A surface that mixes nonpolar side chains with carboxylates and loop backbone poses a problem of balance. A binder gains by shielding hydrocarbon from water, but pays for each polar group that it buries without a partner. The site considered here, on a DsrE family protein from Pseudomonadota, presented such a mixture across its helices and loops.

Target sequence: MIRTIAVLAALGLTGAAHAGPDDFSYGPVFDSYGRVADIPDAEALPADTVLRVAFDIAEGADPGEVSRRIDSAARFINMHARAGLEPMNVEVAIVLHGRAAWDVTKADWYAAHQDGAENANAELVAQLIDLGGVRFFVCGQTAAYYDITGDDLLPGVQMSLSAMTAHALLQQDGYTLNPF

The starting design was a helical minibinder of 94 residues: GAREKFRELAAQLAEALPPRFDPPALPIIVSYALMALIRAVASGSARSLPEAVDRLQERRPGTPNVRVAGGIRDVIEANPEQQRVFDELVEEAR

This is the structural model for those sequences.
Amino acid sequence: MIRTIAVLAALGLTGAAHAGPDDFSYGPVFDSYGRVADIPDAEALPADTVLRVAFDIAEGADPGEVSRRIDSAARFINMHARAGLEPMNVEVAIVLHGRAAWDVTKADWYAAHQDGAENANAELVAQLIDLGGVRFFVCGQTAAYYDITGDDLLPGVQMSLSAMTAHALLQQDGYTLNPF
Amino acid sequence: GAREKFRELAAQLAEALPPRFDPPALPIIVSYALMALIRAVASGSARSLPEAVDRLQERRPGTPNVRVAGGIRDVIEANPEQQRVFDELVEEAR
Repeated sequence: MIRTIAVLAALGLTGAAHAGPDDFSYGPVFDSYGRVADIPDAEALPADTVLRVAFDIAEGADPGEVSRRIDSAARFINMHARAGLEPMNVEVAIVLHGRAAWDVTKADWYAAHQDGAENANAELVAQLIDLGGVRFFVCGQTAAYYDITGDDLLPGVQMSLSAMTAHALLQQDGYTLNPF
Repeated sequence: GAREKFRELAAQLAEALPPRFDPPALPIIVSYALMALIRAVASGSARSLPEAVDRLQERRPGTPNVRVAGGIRDVIEANPEQQRVFDELVEEAR
């Protein structure tokens, strides 16, 4: 049973006030990633809304840390699932270049280049693919620069000729660029 | 088409799941769980719906869509028409 009649702003007095960061929560798709807030004042999405977005990510996370930029894809999916968009209407791709490519490498490559750190993004990437259907592309030019081979990439991460190539093909397939 | 088949199956599953599954977004959770299971079989990551559920539960035992995945399997396995629709959606996702 879905809980609850919408509660209007009349209840700000109860001491269970909405605090900024405390209004963020995980789910419904990812329980450990992608914290989002409900936005009751937001304009409602048309019922037939389809969002096809490509994230362009060049900045790598600090060694051993989860990438906030990759986590933003989990946030995107969680927030739009809450808005009622079914999974066929939420299509996300991530194009990685620059140091961001390091965040989607297997444990051996990552540890060798990050002072022995564990790649905290490995589980996030797996969940984005498995639960979110996210498509991951690494710029092959970046990969060549850092000596990353296809075998060094996490399962399901694809090698593209370049980030420019991946974006061009995605845009031709109806993906819009997300400025994150 | 595939969209209509998916929507109908997801709605049937959401109605058939026990009331103890009561997150605020149960229908949408069922949709995302169903899609993850279809993708797993379509990609060859799992050979069947039961295997897809087992793999998902082994990796992510606590998430809402993982918690409903077993219920989805149980409902589909009890209904040959739903099993046929699931198989069609898998083929269309390939």

All structures and binding effects described here were predicted by computation, and none was measured. Each variant was compared with its parent, the best design up to that point.

The first mutation, p.Tyr32Leu, replaced a tyrosine in the binder's second helix that lay against target Val29, Ala81, Glu86 and Pro87 and hydrogen-bonded to the Leu85 backbone. The variant ranked far worse and could not be placed reliably on the target. Leucine was nonpolar but offered neither a broad ring nor a hydrogen-bond donor, and either loss may have mattered.

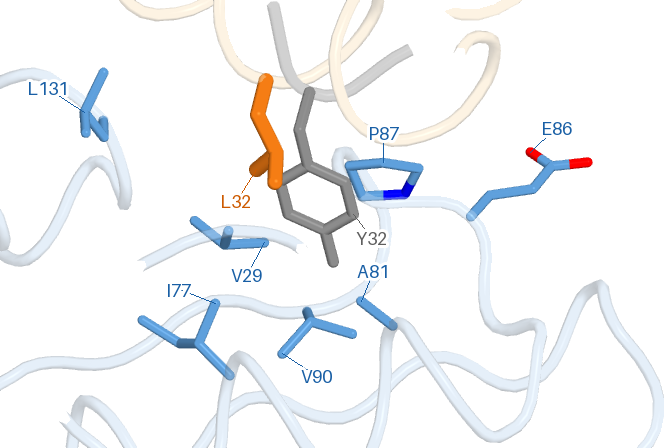
The site of p.Tyr32Leu, with the old side chain gray, the new one orange and target residues, including Val29, Ala81 and Pro87, blue. Each close-up shows one of several predicted models, with close polar atoms joined by dashes; the discussion ignores those that don't recur across predictions.

In the same helix, p.Ala36Glu put an acid where a methyl group had touched target Leu131. Predicted binding was essentially unchanged, and the parent was kept. Glutamate reached target Asp130 as well as Leu131, but binder Tyr32 lost its hydrogen bond, so gains and losses may have cancelled.

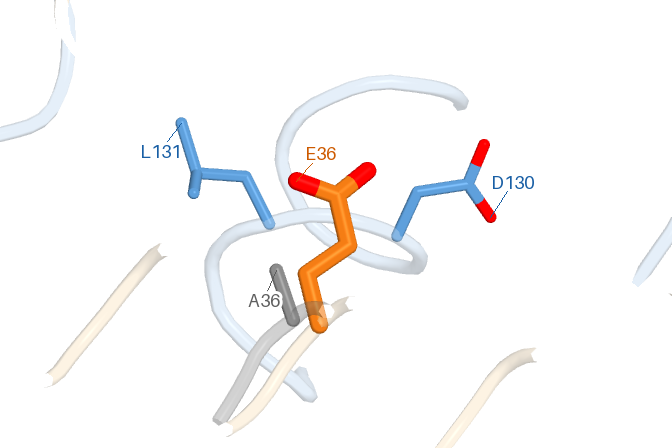
Mutation p.Ala36Glu beside target Asp130 and Leu131.

With p.Tyr32Trp, a larger ring replaced the tyrosine lodged among target Val29, Ala81, Glu86 and Pro87. It ranked level with the parent and was not adopted. The indole preserved the hydrogen bond to target Leu85 and extended to Ile77, Val90 and Gly132. Tyrosine apparently already supplied what this position needed.

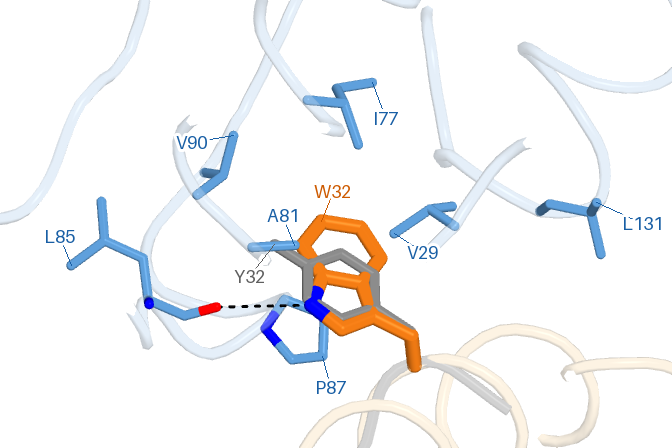
Mutation p.Tyr32Trp among target residues including Val29, Ile77, Leu85 and Val90.

In the binder's fourth helix, p.Asn65Leu removed an amide that hydrogen-bonded to the backbone of target Val29. The mutation was predicted to improve binding and was carried forward. Leucine rested against Val29 instead, suggesting that nonpolar burial was worth more here than a hydrogen bond for which water could compete.

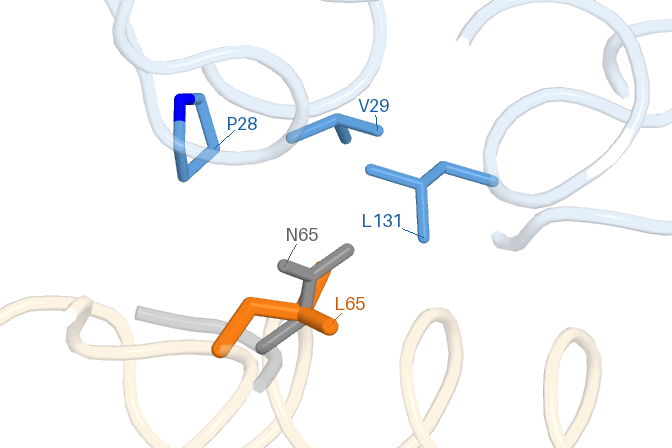
Mutation p.Asn65Leu near target Pro28, Val29 and Leu131.

Mutation p.Ile29Met exchanged a branched side chain of the second helix, in contact with target Pro28, for an unbranched one. This variant came out ahead in the prediction and became the parent. Methionine still met Pro28, while target Leu131 gained contact with binder Leu65 and lost it with binder Ala36. The more flexible side chain may have let the neighboring surfaces settle together.

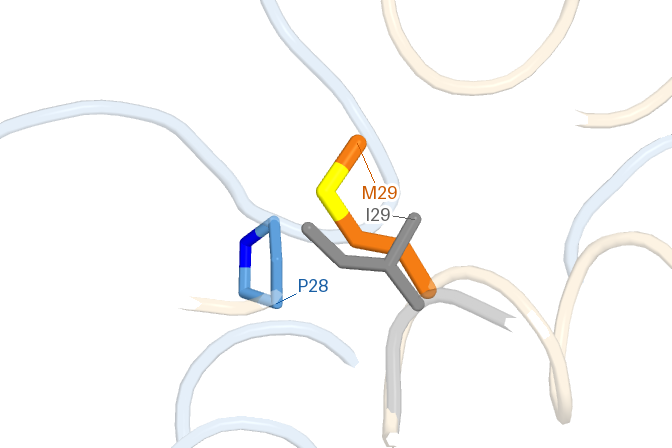
Mutation p.Ile29Met beside target Pro28.

In the third helix, p.Leu56Tyr enlarged a residue that only grazed target Asp130 and Leu131. The ranking hardly moved, and leucine stayed. Tyrosine made fuller contact with Asp130, but a ring laid against a carboxylate probably offered little hydrophobic gain.

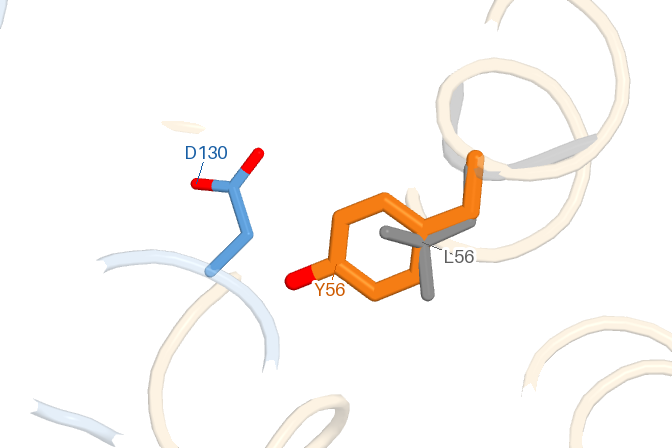
Mutation p.Leu56Tyr near target Asp130, with the old binder superimposed on the new pose.

Variant p.Phe6Met altered the first helix, where phenylalanine covered target Pro87 and Met88. It came out even with the parent and was set aside. Methionine kept only the Met88 contact, which implied that the ring's contact with Pro87 was dispensable or was offset by small adjustments nearby.

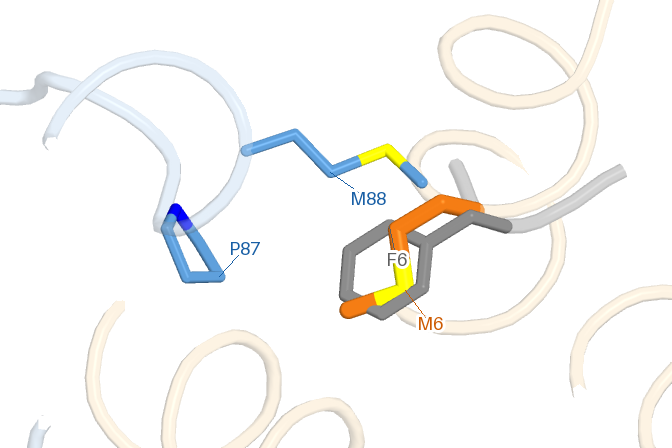
Mutation p.Phe6Met with target Pro87 and Met88.

A charge reversal in the third helix, p.Arg59Glu, replaced an arginine that formed a salt bridge with target Asp130. It had no clear effect on predicted binding, and the parent stood. Although two like charges now lay close together, water may have screened both the old attraction and the new repulsion.

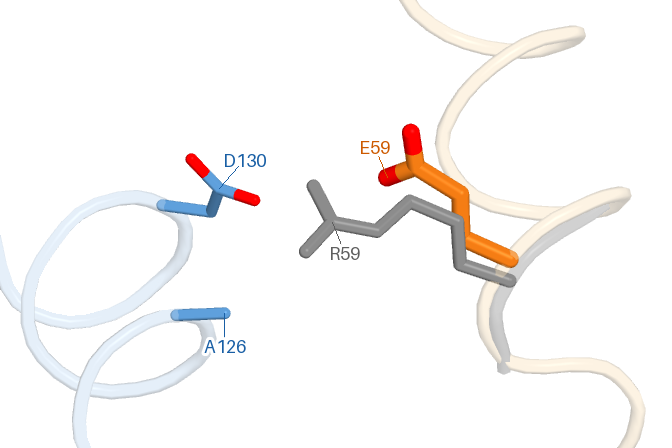
Mutation p.Arg59Glu near target Ala126 and Asp130.

In the first helix, p.Arg3Glu reversed a charge that paired with target Glu86, on a side chain that also touched Met88 and hydrogen-bonded to Asn89. The variant ranked about the same and was not retained. Only the Met88 contact survived, so the polar interactions seemed to contribute little net benefit.

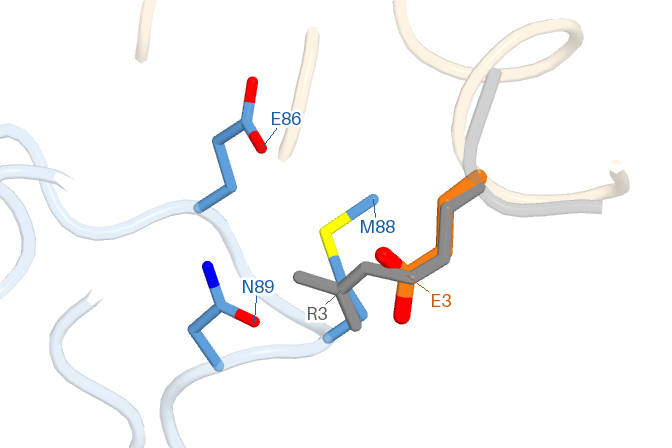
Mutation p.Arg3Glu with target Glu86, Met88 and Asn89.

Mutation p.Tyr32Asn substituted a small amide for the ring that spanned target Val29, Ala81, Glu86 and Pro87. It was predicted to impair binding severely, and no dependable bound arrangement emerged. Asparagine could donate a hydrogen bond, but was probably too short to reach the target's Leu85 backbone or fill the vacated space.

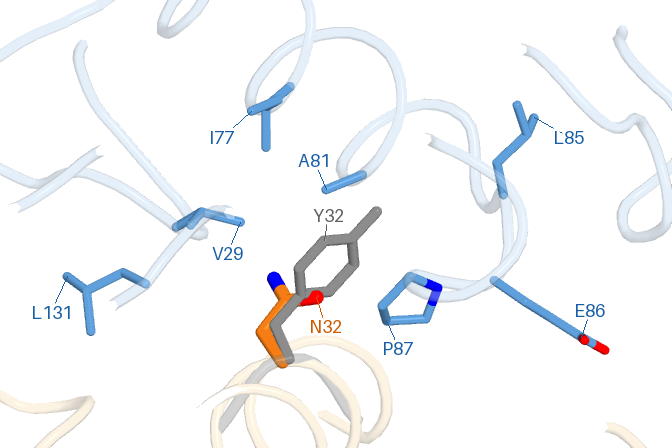
Mutation p.Tyr32Asn among target residues including Val29, Ala81, Leu85 and Pro87.

Variant p.Tyr32Lys placed a long, cationic side chain at the same position, where tyrosine had bonded to target Leu85. It fell far behind in the prediction, with its placement on the target uncertain. A flexible chain presumably could not reproduce the ring's flat surface, and its charge would have been costly to bury.

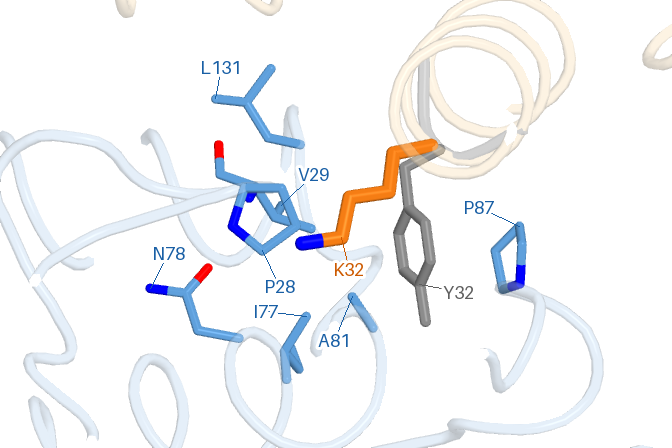
Mutation p.Tyr32Lys, superimposed on the earlier design's pose, with target residues including Val29, Ile77, Ala81 and Pro87.

Mutation p.Leu65Asn restored the starting residue where leucine now touched target Val29 and Leu131. It ranked worse, so leucine was kept. The hydrogen bond to the Val29 backbone returned at the expense of both packing contacts, supporting the inference that this position favored a nonpolar side chain.

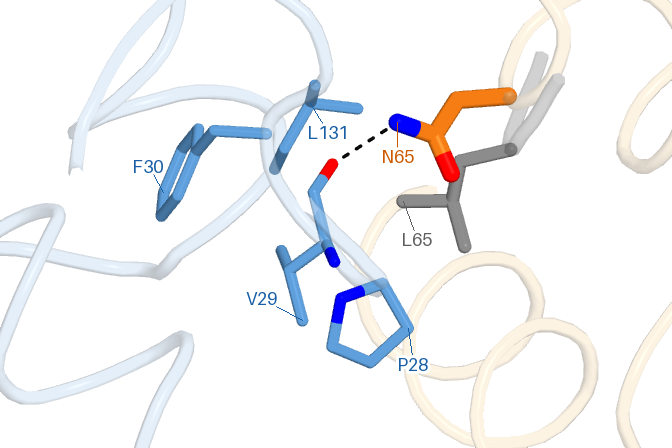
Mutation p.Leu65Asn near target Pro28, Val29, Phe30 and Leu131.

With p.Phe6His, a smaller, more polar ring replaced the phenyl group on target Pro87 and Met88. Predicted binding held steady, and the parent remained. Histidine maintained both contacts, suggesting that this patch tolerated some polarity.

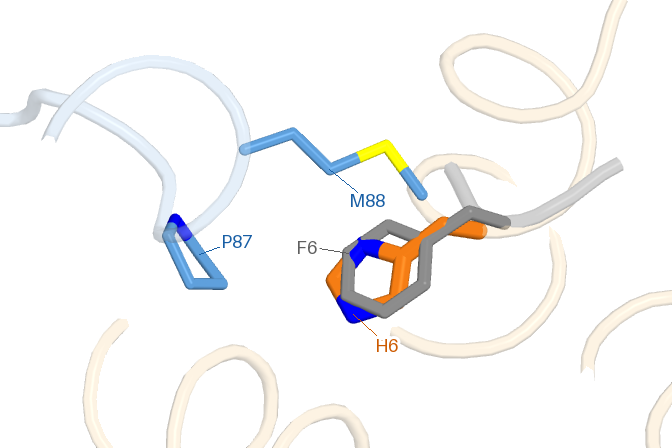
Mutation p.Phe6His beside target Pro87 and Met88.

An aliphatic alternative, p.Phe6Leu, removed the ring from the same target pair, Pro87 and Met88. The variant ranked alongside the parent and was not taken up. Leucine touched both residues, so aromaticity appeared unnecessary here.

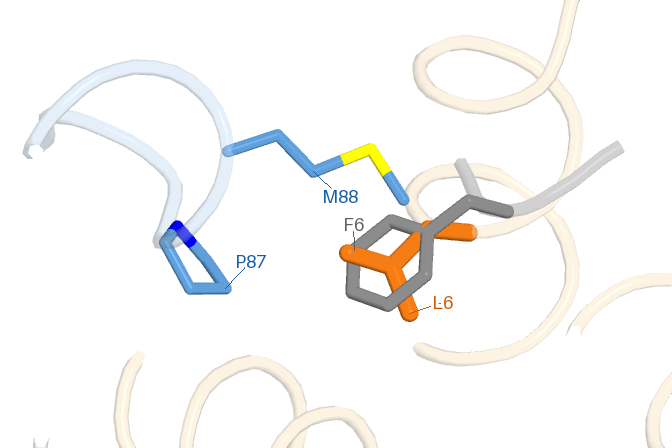
Mutation p.Phe6Leu against target Pro87 and Met88.

Mutation p.Arg3His shortened the side chain that engaged target Glu86, Met88 and Asn89. It neither boosted nor diminished predicted binding appreciably, and arginine stayed. Like glutamate, histidine retained just the Met88 contact, again suggesting that the salt bridge and hydrogen bond were expendable.

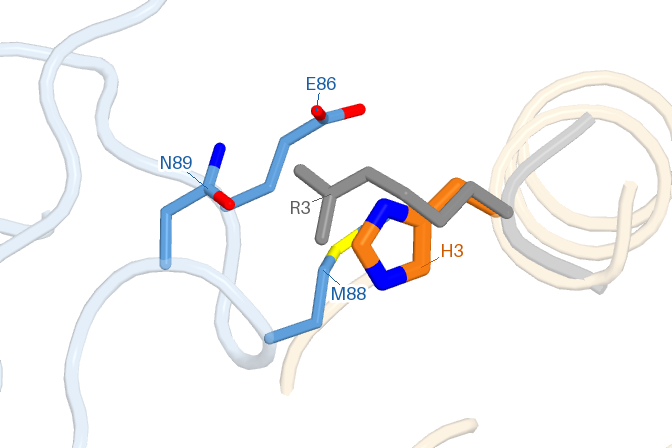
Mutation p.Arg3His near target Glu86, Met88 and Asn89.

In the loop after the binder's third helix, p.Arg60His replaced an arginine that formed salt bridges with target Glu123 and Asp130 and leaned on Gln127. The mutation was predicted to boost binding and entered the parent. Histidine lay against target Ala126, Gln127 and Asp130 and hydrogen-bonded to Asp130. That aspartate also gained a salt bridge with binder Arg55 and contact with binder Leu56, although binder Leu65 drew away from target Val29. The compact ring may have allowed a closer fit along this target helix.

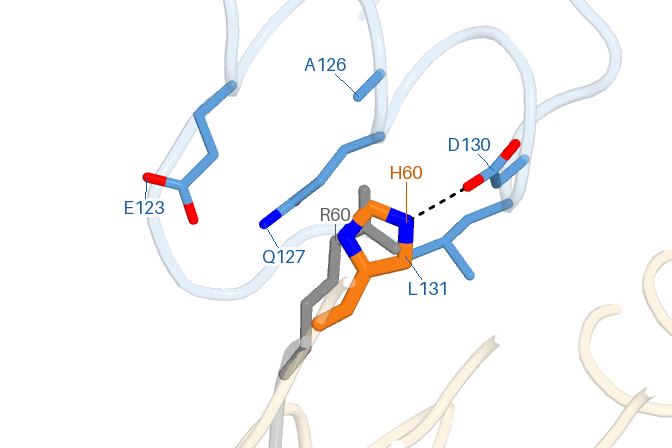
Mutation p.Arg60His with target Glu123, Ala126, Gln127, Asp130 and Leu131.

Variant p.Phe6Trp enlarged the ring resting on target Pro87 and Met88. It ranked much like the parent, which was retained. Tryptophan kept both contacts and added target Glu86, but the extra surface against an acidic residue apparently brought little.

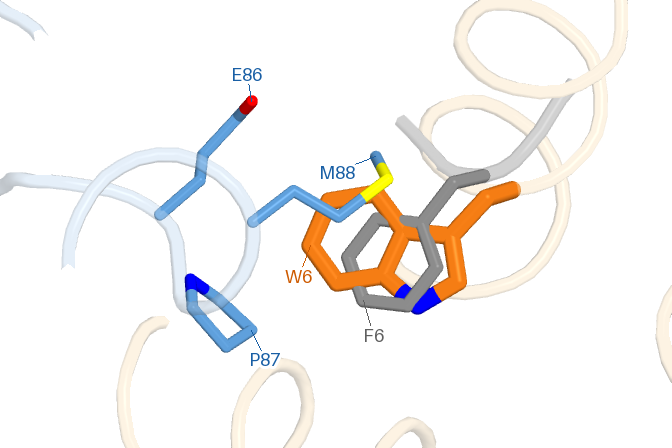
Mutation p.Phe6Trp beside target Glu86, Pro87 and Met88.

The best design overall was p.Ile29Met + p.Arg60His + p.Asn65Leu, which ranked far better than the start and had a confidently predicted interface.

Its sequence was: GAREKFRELAAQLAEALPPRFDPPALPIMVSYALMALIRAVASGSARSLPEAVDRLQERHPGTPLVRVAGGIRDVIEANPEQQRVFDELVEEAR

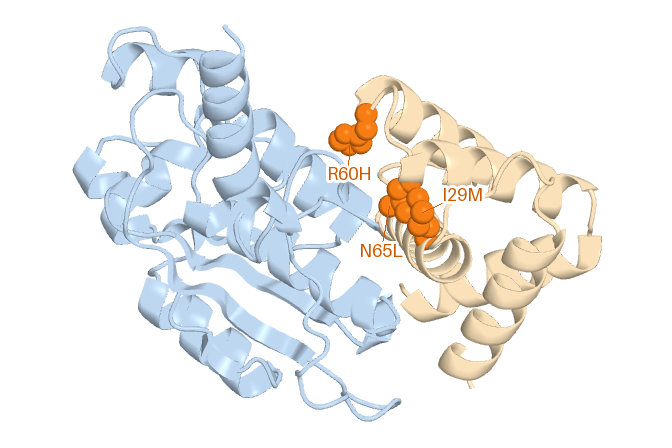
The final complex, with the target pale blue, the binder pale orange and the side chains of p.Ile29Met + p.Arg60His + p.Asn65Leu as orange spheres.

Above all, the predictions favored a large aromatic residue with a hydrogen-bond donor at binder position 32, seated among target Val29, Ala81 and Pro87 and reaching the Leu85 backbone. Tyrosine and tryptophan both served, though no variant separated the ring's contribution from that of the hydrogen bond. Around this anchor, the predictions preferred flexible methionine at binder position 29 against target Pro28, nonpolar leucine at position 65 near target Val29 and Leu131, and compact histidine at position 60 against target Ala126, Gln127 and Asp130.

Binder position 6 accepted every replacement tried, each of which still touched target Met88. Larger residues at binder positions 36 and 56 brought no predicted gain, and the salt bridges from positions 3 and 59 could each be given up, so matching the target's acids with positive charges seemed to count for less than fit. The changes to avoid, on these predictions, were nonaromatic residues at binder position 32 and a short polar amide at position 65.